An arginine projects from a helix of the target, a bacterial antibiotic biosynthesis monooxygenase, placing a positive charge amid hydrophobic side chains. What should a nanobody offer such a site? Every structure and binding outcome here is computed by a model rather than measured.

Target: MYGLIGRITTAPGKRDELIAILTPGGTMAGCISYVVAKATDDADAIYVTEVWESSEAHRASLALPQVKDAISRGRLLIAKFETIAATEPVGGIGI

Starting nanobody: QLQLVETGGGLVKPGGSLRLSCVVSGFTVGDYLMAWVRQAPGKELEWVSSILEYWGLTYYEDSVKGRFTISTDNAKNTLYLQMSSLKPEDTAVYYCARLLLRTDEIDYWGQGTQVTVSS

Co-folded model of the target and the binder:
């Protein structure tokens, strides 16, 4: 399993708009978990926590038309992106 | 302290190849929109290619599509530009740059490396 934890800071007042772009619904092949959360300490920040079957499944998702479209629209709202960690998930509830 | 250090320039004949490298320190190269820009003698700065590796985005200026390939190596924190089928009009100083994600404006850039394509 391959895990990612990212933090995204938006332009002021754009957090809800970015969340809507990132959470349109549906499933992605090889995606085990995909959680978008509001940061409690910054009204313009979110965390995205992802678990994939493999790093290859995650990379393949970036080629999907709906993912490319979401990235193209979402990037205009983002002031800063940080990779908090890449991880090797070993288990847990809900996965 | 942020540093971007370009290497790999040189003199090459038309049709030849070069690989430019940019070693980055002070930030993770794959988390940012990174670019190669160039300036030919007496010309304005020209954008060549951009990459945001984390999101799998690559962009190319039309005249370099199919000839140039941008990539990163996160283990070495390095940005690359593989150039092939080089032409005299590719002669320029090439700069490694970090772009602002929302505007594509240059945030930081290096000192550059000279590429000369000549018979």
């Amino acid at each position: 399993m391959y895990g990612l934890i990212g933090r995204i800071t938006t332009a002021p007042g754009k957090r809800d708009e970015l969340i809507a772009i990132l959470t349109p619904g549906g499933t992605m092949a090889g995606c085990i978990s995909y959680v978008v959360a509001k940061a409690t300490d910054d009204a313009d920040a979110i965390y995205v926590t992802e678990v994939w079957e493999s790093s290859e499944a995650h990379r393949a998702s970036l080629a999907l038309p709906q993912v490319k479209d979401a990235i193209s629209r979402g990037r205009l709202l983002i002031a800063k992106f940080e990779t908090i960690a890449a991880t090797e998930p070993v288990g847990g509830i809900g996965i | 302290q942020l540093q971007l250090v370009e290497t790999g320039g040189g003199l090459v004949k038309p049709g030849g190849s070069l690989r430019l490298s940019c070693v980055v320190s002070g930030f993770t190269v794959g988390d940012y929109l990174m670019a190669w820009v160039r300036q030919a003698p007496g010309k304005e700065l020209e954008w060549v290619s951009s990459i945001l590796e984390y999101w799998g985005l690559t962009y190319y200026e039309d005249s370099v599509k199919g000839r140039f390939t941008i990539s990163t190596d996160n283990a070495k924190n390095t940005l690359y530009l593989q150039m092939s089928s080089l032409k005299p009009e590719d002669t320029a100083v090439y700069y490694c740059a970090r772009l602002l994600l929302r505007t594509d404006e240059i945030d930081y850039w290096g000192q550059g490396t000279q590429v000369t394509v000549s018979s």

Numbering runs sequentially along each chain, following no antibody scheme. That arginine is target R75, initially met by binder W55, Y59, L101 and D104. Each trial makes substitutions in the running best, beginning with this nanobody.

## Trial 1: The CDR2 tryptophan

Is W55L likely to strengthen binding?

Result: No, it probably weakens it. Binder W55 rests against target I71, R75 and I78, and with leucine the model cannot place the nanobody reliably. The smaller side chain presumably cannot span that patch, so tryptophan stays.

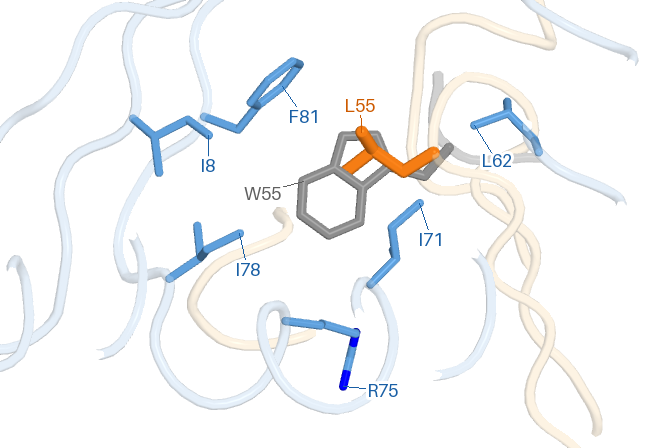
W55L near target I71, R75 and I78, with the old side chain gray, the new one orange and target residues blue. Throughout, dashed lines are the polar contacts of just the one model drawn; the text counts only contacts that most of the models share.

## Trial 2: All three loops

Does T28K+Y54A+R102E hurt predicted binding?

Result: Yes, it hurts. Binder T28 has no steady contact, Y54 lies against target L4 and F81, and binder R102 touches target A11 and I78 while hydrogen-bonding to the L76 backbone. The variant's placement is uncertain, and no single substitution can be blamed. We keep the starting design.

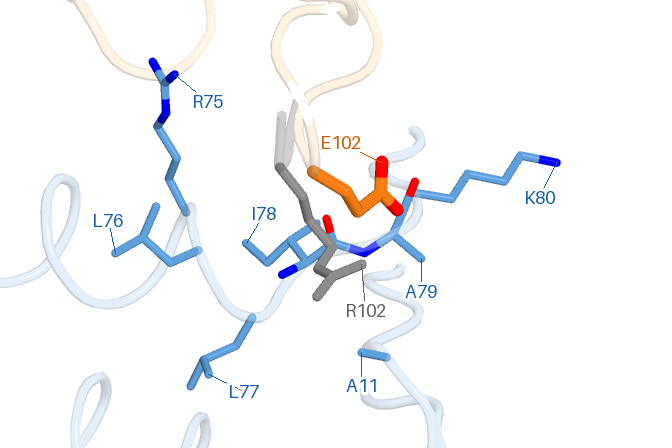
R102E, overlaid on the earlier pose, near target A11, L76 and I78.

## Trial 3: Leucine to methionine

What does L52M do to complex formation?

Result: Complex formation is predicted to be favoured. Binder L52 has no steady partner, whereas methionine reaches target F81, probably because its longer, flexible chain can settle against the ring. Binder R102 also gains contact with target L77. This becomes the running best.

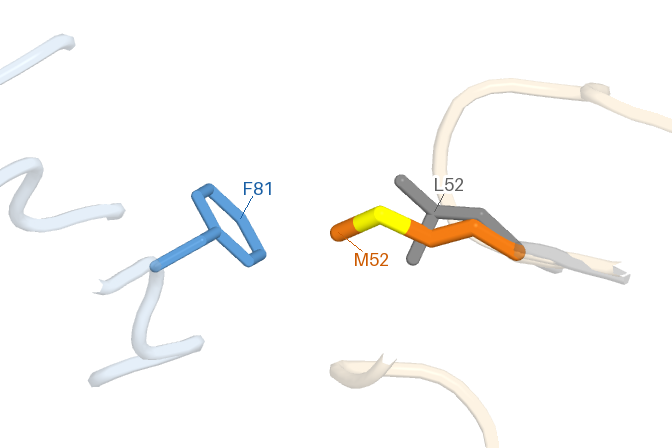
L52M beside target F81.

## Trial 4: The CDR3 arginine

If we make R102V, do we lose predicted affinity?

Result: Yes, predicted affinity falls sharply. Binder R102 stretches along target A11, L76, L77 and I78, while the valine variant finds no convincing fit. A short, branched side chain seems a poor substitute for arginine's long stem and polar tip. R102 stays.

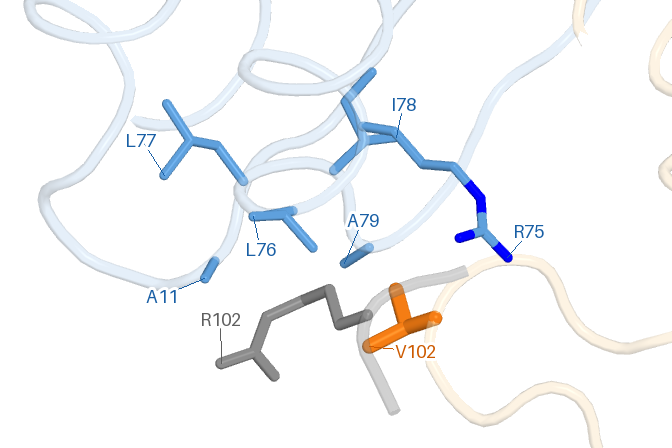
R102V near target A11, L76, L77 and I78.

## Trial 5: Polar contacts

True or false: Y59K+R102L+D104G strengthens modelled binding?

Result: False; modelled binding gets much weaker. Binder Y59 hydrogen-bonds to target R75, with which binder D104 forms a salt bridge. Replacing both, along with R102, leaves no dependable complex. Stripping R75 of polar partners may contribute, and we keep none of these substitutions.

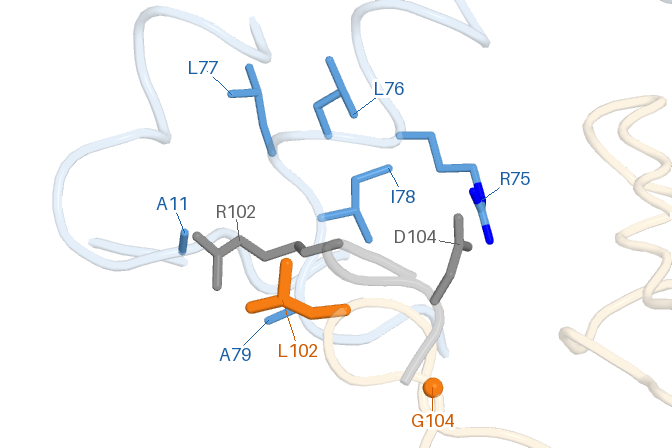
R102L+D104G near target R75, L76 and I78.

## Trial 6: Two positive charges

Is E53R+L101K likely to strengthen binding?

Result: No, it probably weakens it greatly. In the running best, E53 has no steady contact, while L101 touches target I78 and hydrogen-bonds through its backbone to target R75. The variant cannot be placed reliably, perhaps because target R59 and R75 repel the new charges. We discard it.

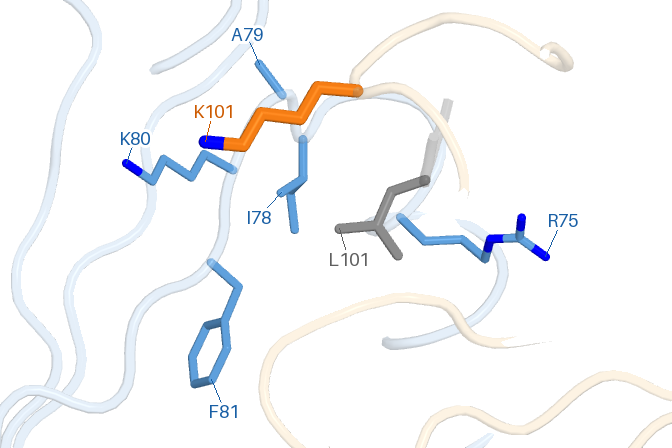
L101K, overlaid on the earlier pose, near target R75 and I78.

## Trial 7: Two aspartates and an arginine

Does D31N+R102L+D104E hurt predicted binding?

Result: Yes, badly. Binder D31 touches target F81 and hydrogen-bonds to the side chain and backbone of target T83, while binder D104 pairs with target R75. Both aspartate substitutions look mild, but they arrive with R102L, and the uncertain structure cannot separate their effects. The running best stands.

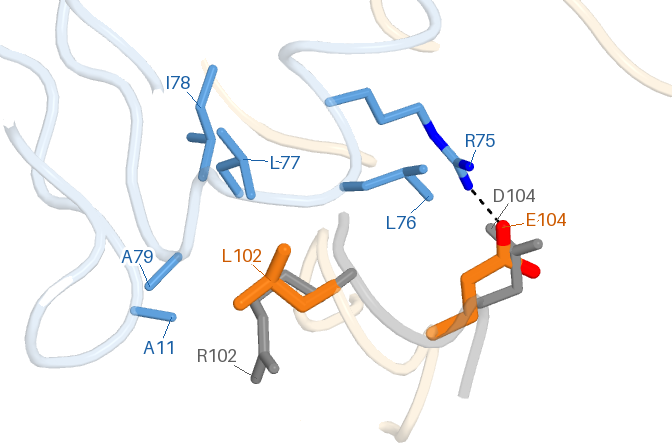
R102L+D104E near target A11, R75 and I78.

## Trial 8: Along CDR2

How does E53D+Y54A+L57E affect complex formation?

Result: Complex formation is predicted to be strongly favoured. Binder D53 gains a salt bridge and a backbone hydrogen bond to target R59. Binder A54 keeps target F81 but gives up L4, and binder E57 still touches target I71 while pairing with K68. Binder Y59 loses its hydrogen bond to target R75.

The new charge pairs plausibly outweigh the losses, though no substitution is tested alone. All three enter the running best.

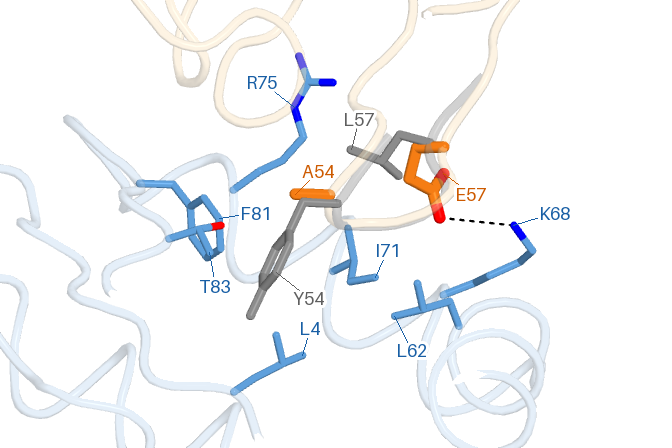
Y54A+L57E near target L4, K68, I71 and F81.

## Trial 9: Two charges removed

If we make E57Y+R102L, do we lose predicted affinity?

Result: Yes, predicted affinity falls steeply. Binder Y57 touches target I71 and R75 but loses the K68 salt bridge. Binder L102 lies against target A11, L77, I78 and A79, without arginine's hydrogen bond to L76. Binder D53 also lets go of target R59. Nonpolar contact apparently cannot repay these polar losses, so we drop both substitutions.

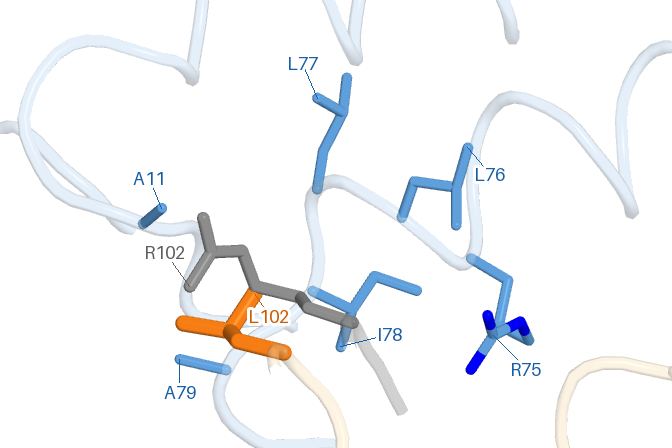
R102L near target A11, L77, I78 and A79.

## Trial 10: CDR1 and CDR2

True or false: Y32N+E57L strengthens modelled binding?

Result: True, modelled binding improves greatly. Binder Y32 only grazes target K80, and N32 has no steady partner. Restoring binder L57 keeps the contact with target I71 but sacrifices the K68 salt bridge. Leucine may suit that hydrophobic neighbour, but the contacts do not explain so large a gain. Both substitutions carry forward.

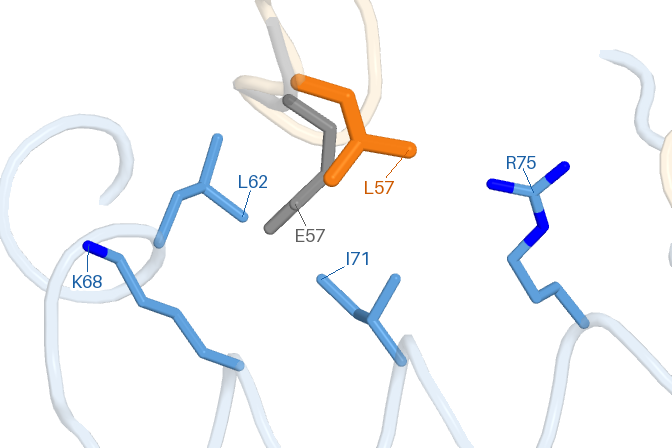
E57L near target K68 and I71.

## Trial 11: An acid in CDR3

Is L101D likely to strengthen binding?

Result: No, it probably weakens it severely. An acid near target R75 sounds attractive, but binder L101 bonds to that arginine through its backbone, and the aspartate variant has no reliable placement. Leucine may support the loop's shape or better suit nearby target I78. It stays.

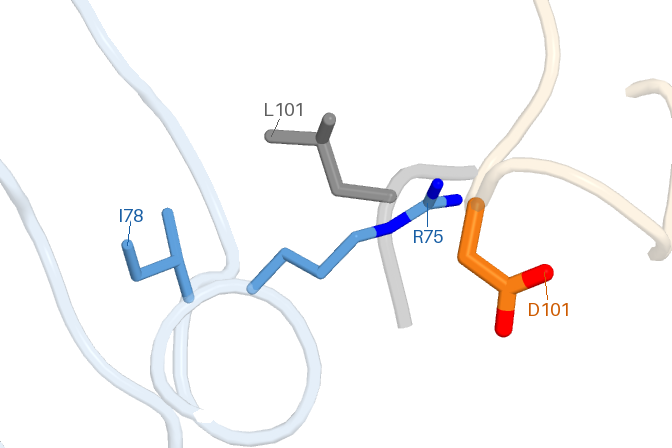
L101D, overlaid on the earlier pose, near target R75 and I78.

## Trial 12: A different ring

Does W55Y hurt predicted binding?

Result: Yes, a great deal. Binder W55 now covers target I71, R75, I78 and F81, and tyrosine yields no convincing complex. Since leucine also loses here, the patch seems to need the breadth of tryptophan's fused rings. We keep W55.

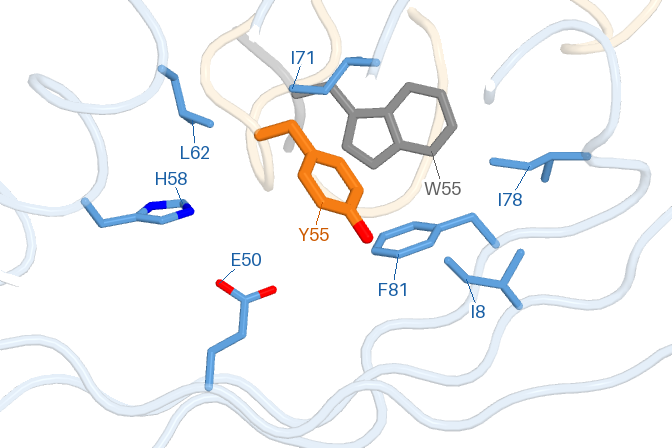
W55Y near target I71, I78 and F81.

## Trial 13: Charge and branching

What does A54K+L101I do to complex formation?

Result: Complex formation is predicted to be strongly disfavoured. Binder A54 sits against target F81, and binder L101 holds target R75 with a backbone hydrogen bond. Lysine may crowd the ring, or isoleucine's branching may disturb the loop, but the structure is too uncertain to tell. Neither is kept.

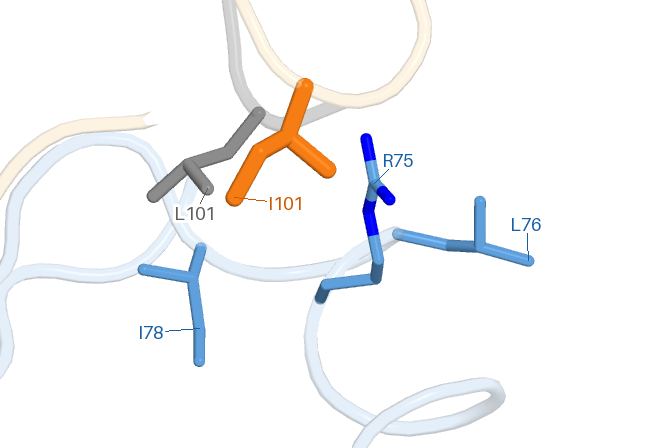
L101I, overlaid on the earlier pose, near target R75, L76 and I78.

## Trial 14: Glycine and methionine

If we make D53G+R102M, do we lose predicted affinity?

Result: Yes, predicted affinity drops a long way. Binder G53 loses both links to target R59. Binder M102 keeps arginine's neighbours and adds target A79, but lacks the hydrogen bond to the L76 backbone. This again suggests that polar links matter, although the two losses cannot be separated. The running best holds.

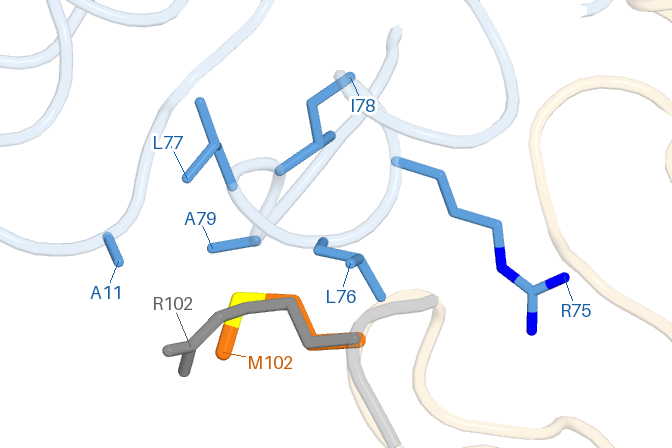
R102M near target A11, L76, I78 and A79.

## Trial 15: Two aromatics and an amide

True or false: L33W+R102Y+D104Q strengthens modelled binding?

Result: False; modelled binding gets far weaker. Binder L33 merely brushes target R75, whereas binder R102 and D104 make polar links to target L76 and R75. Added bulk or lost charge could explain why no dependable fit emerges. We set the variant aside.

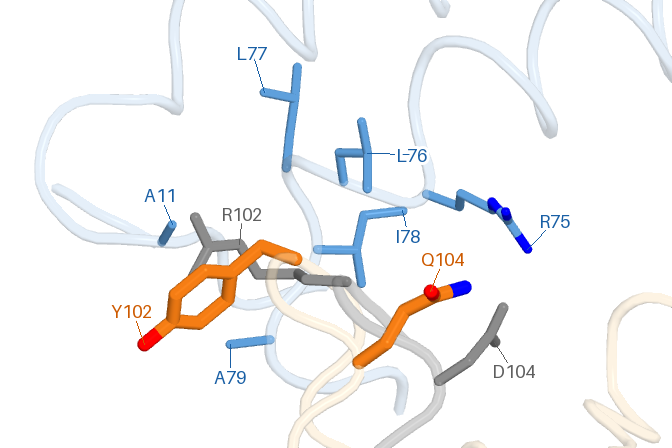
R102Y+D104Q near target R75, L76 and I78.

## Trial 16: Three nonpolar positions

Is A54E+L57I+L100F likely to strengthen binding?

Result: No, it probably weakens it greatly. Binder A54 and L57 meet target F81 and I71 respectively, and binder L100 skims target R75. A charge beside F81 may be costly, but the variant's uncertain placement leaves the cause open. Nothing carries forward.

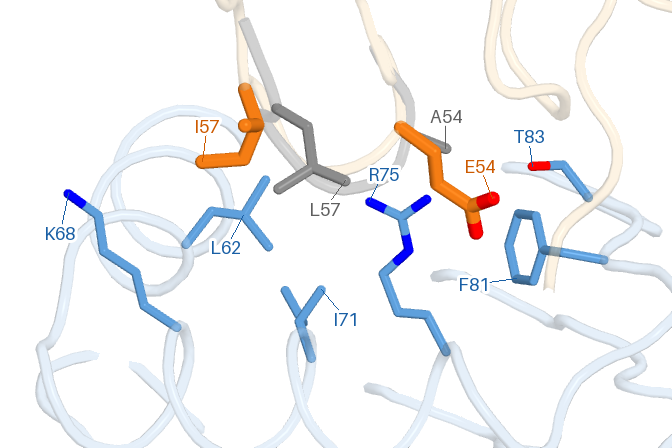
A54E+L57I, overlaid on the earlier pose, near target I71 and F81.

## Trial 17: One smaller, one larger

Does L57V+L101W hurt predicted binding?

Result: Yes, heavily. Binder V57 scarcely reaches target I71, while binder W101 keeps the backbone hydrogen bond and leans on target R75 and I78. Binder M52 shifts from target F81 to R75, and binder D53 loses target R59. Together the substitutions appear to pull CDR2 out of position, and both are dropped.

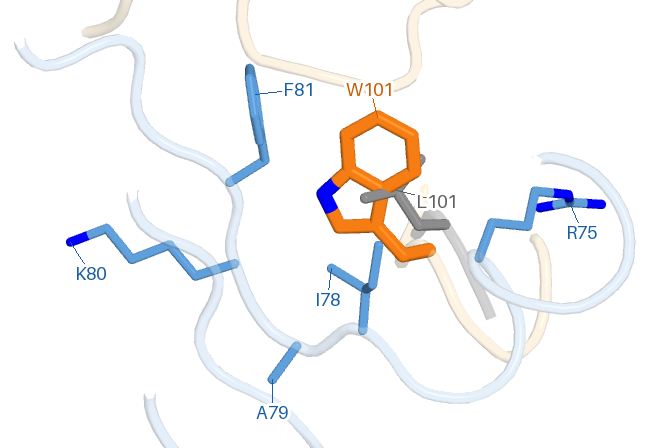
L101W near target R75, I78 and F81.

## What does this target want?

The best design overall comes from trial 10. It carries Y32N+L52M+E53D+Y54A and is predicted to bind far better than the start, with a confidently modelled interface.

Final nanobody: QLQLVETGGGLVKPGGSLRLSCVVSGFTVGDNLMAWVRQAPGKELEWVSSIMDAWGLTYYEDSVKGRFTISTDNAKNTLYLQMSSLKPEDTAVYYCARLLLRTDEIDYWGQGTQVTVSS

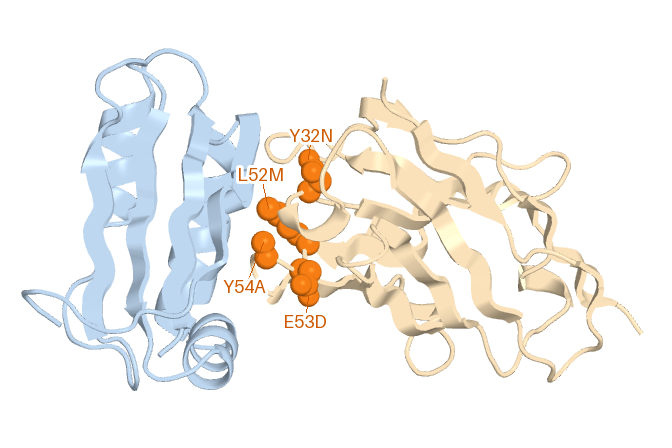
The final complex, with the target pale blue, the binder pale orange and the Y32N+L52M+E53D+Y54A side chains as orange spheres.

The predictions favour a hydrophobic centre, with binder W55 spread across target I71, R75, I78 and F81. Beside it, the binder's flexible M52 and small A54 meet target F81, and its L57 meets target I71.

Around that centre they favour polar anchors. Binder D53 and D104 pair with target R59 and R75, binder D31 hydrogen-bonds to target T83, and binder R102 reaches the backbone of target L76. Binder position 101 does best as leucine, offering its backbone to target R75.

On the evidence of single substitutions, the predictions argue against shrinking binder W55, shortening R102 to valine or making L101 acidic. More tentatively, since these were changed only in combinations, they favour keeping the three aspartates and leaving position 54 uncharged.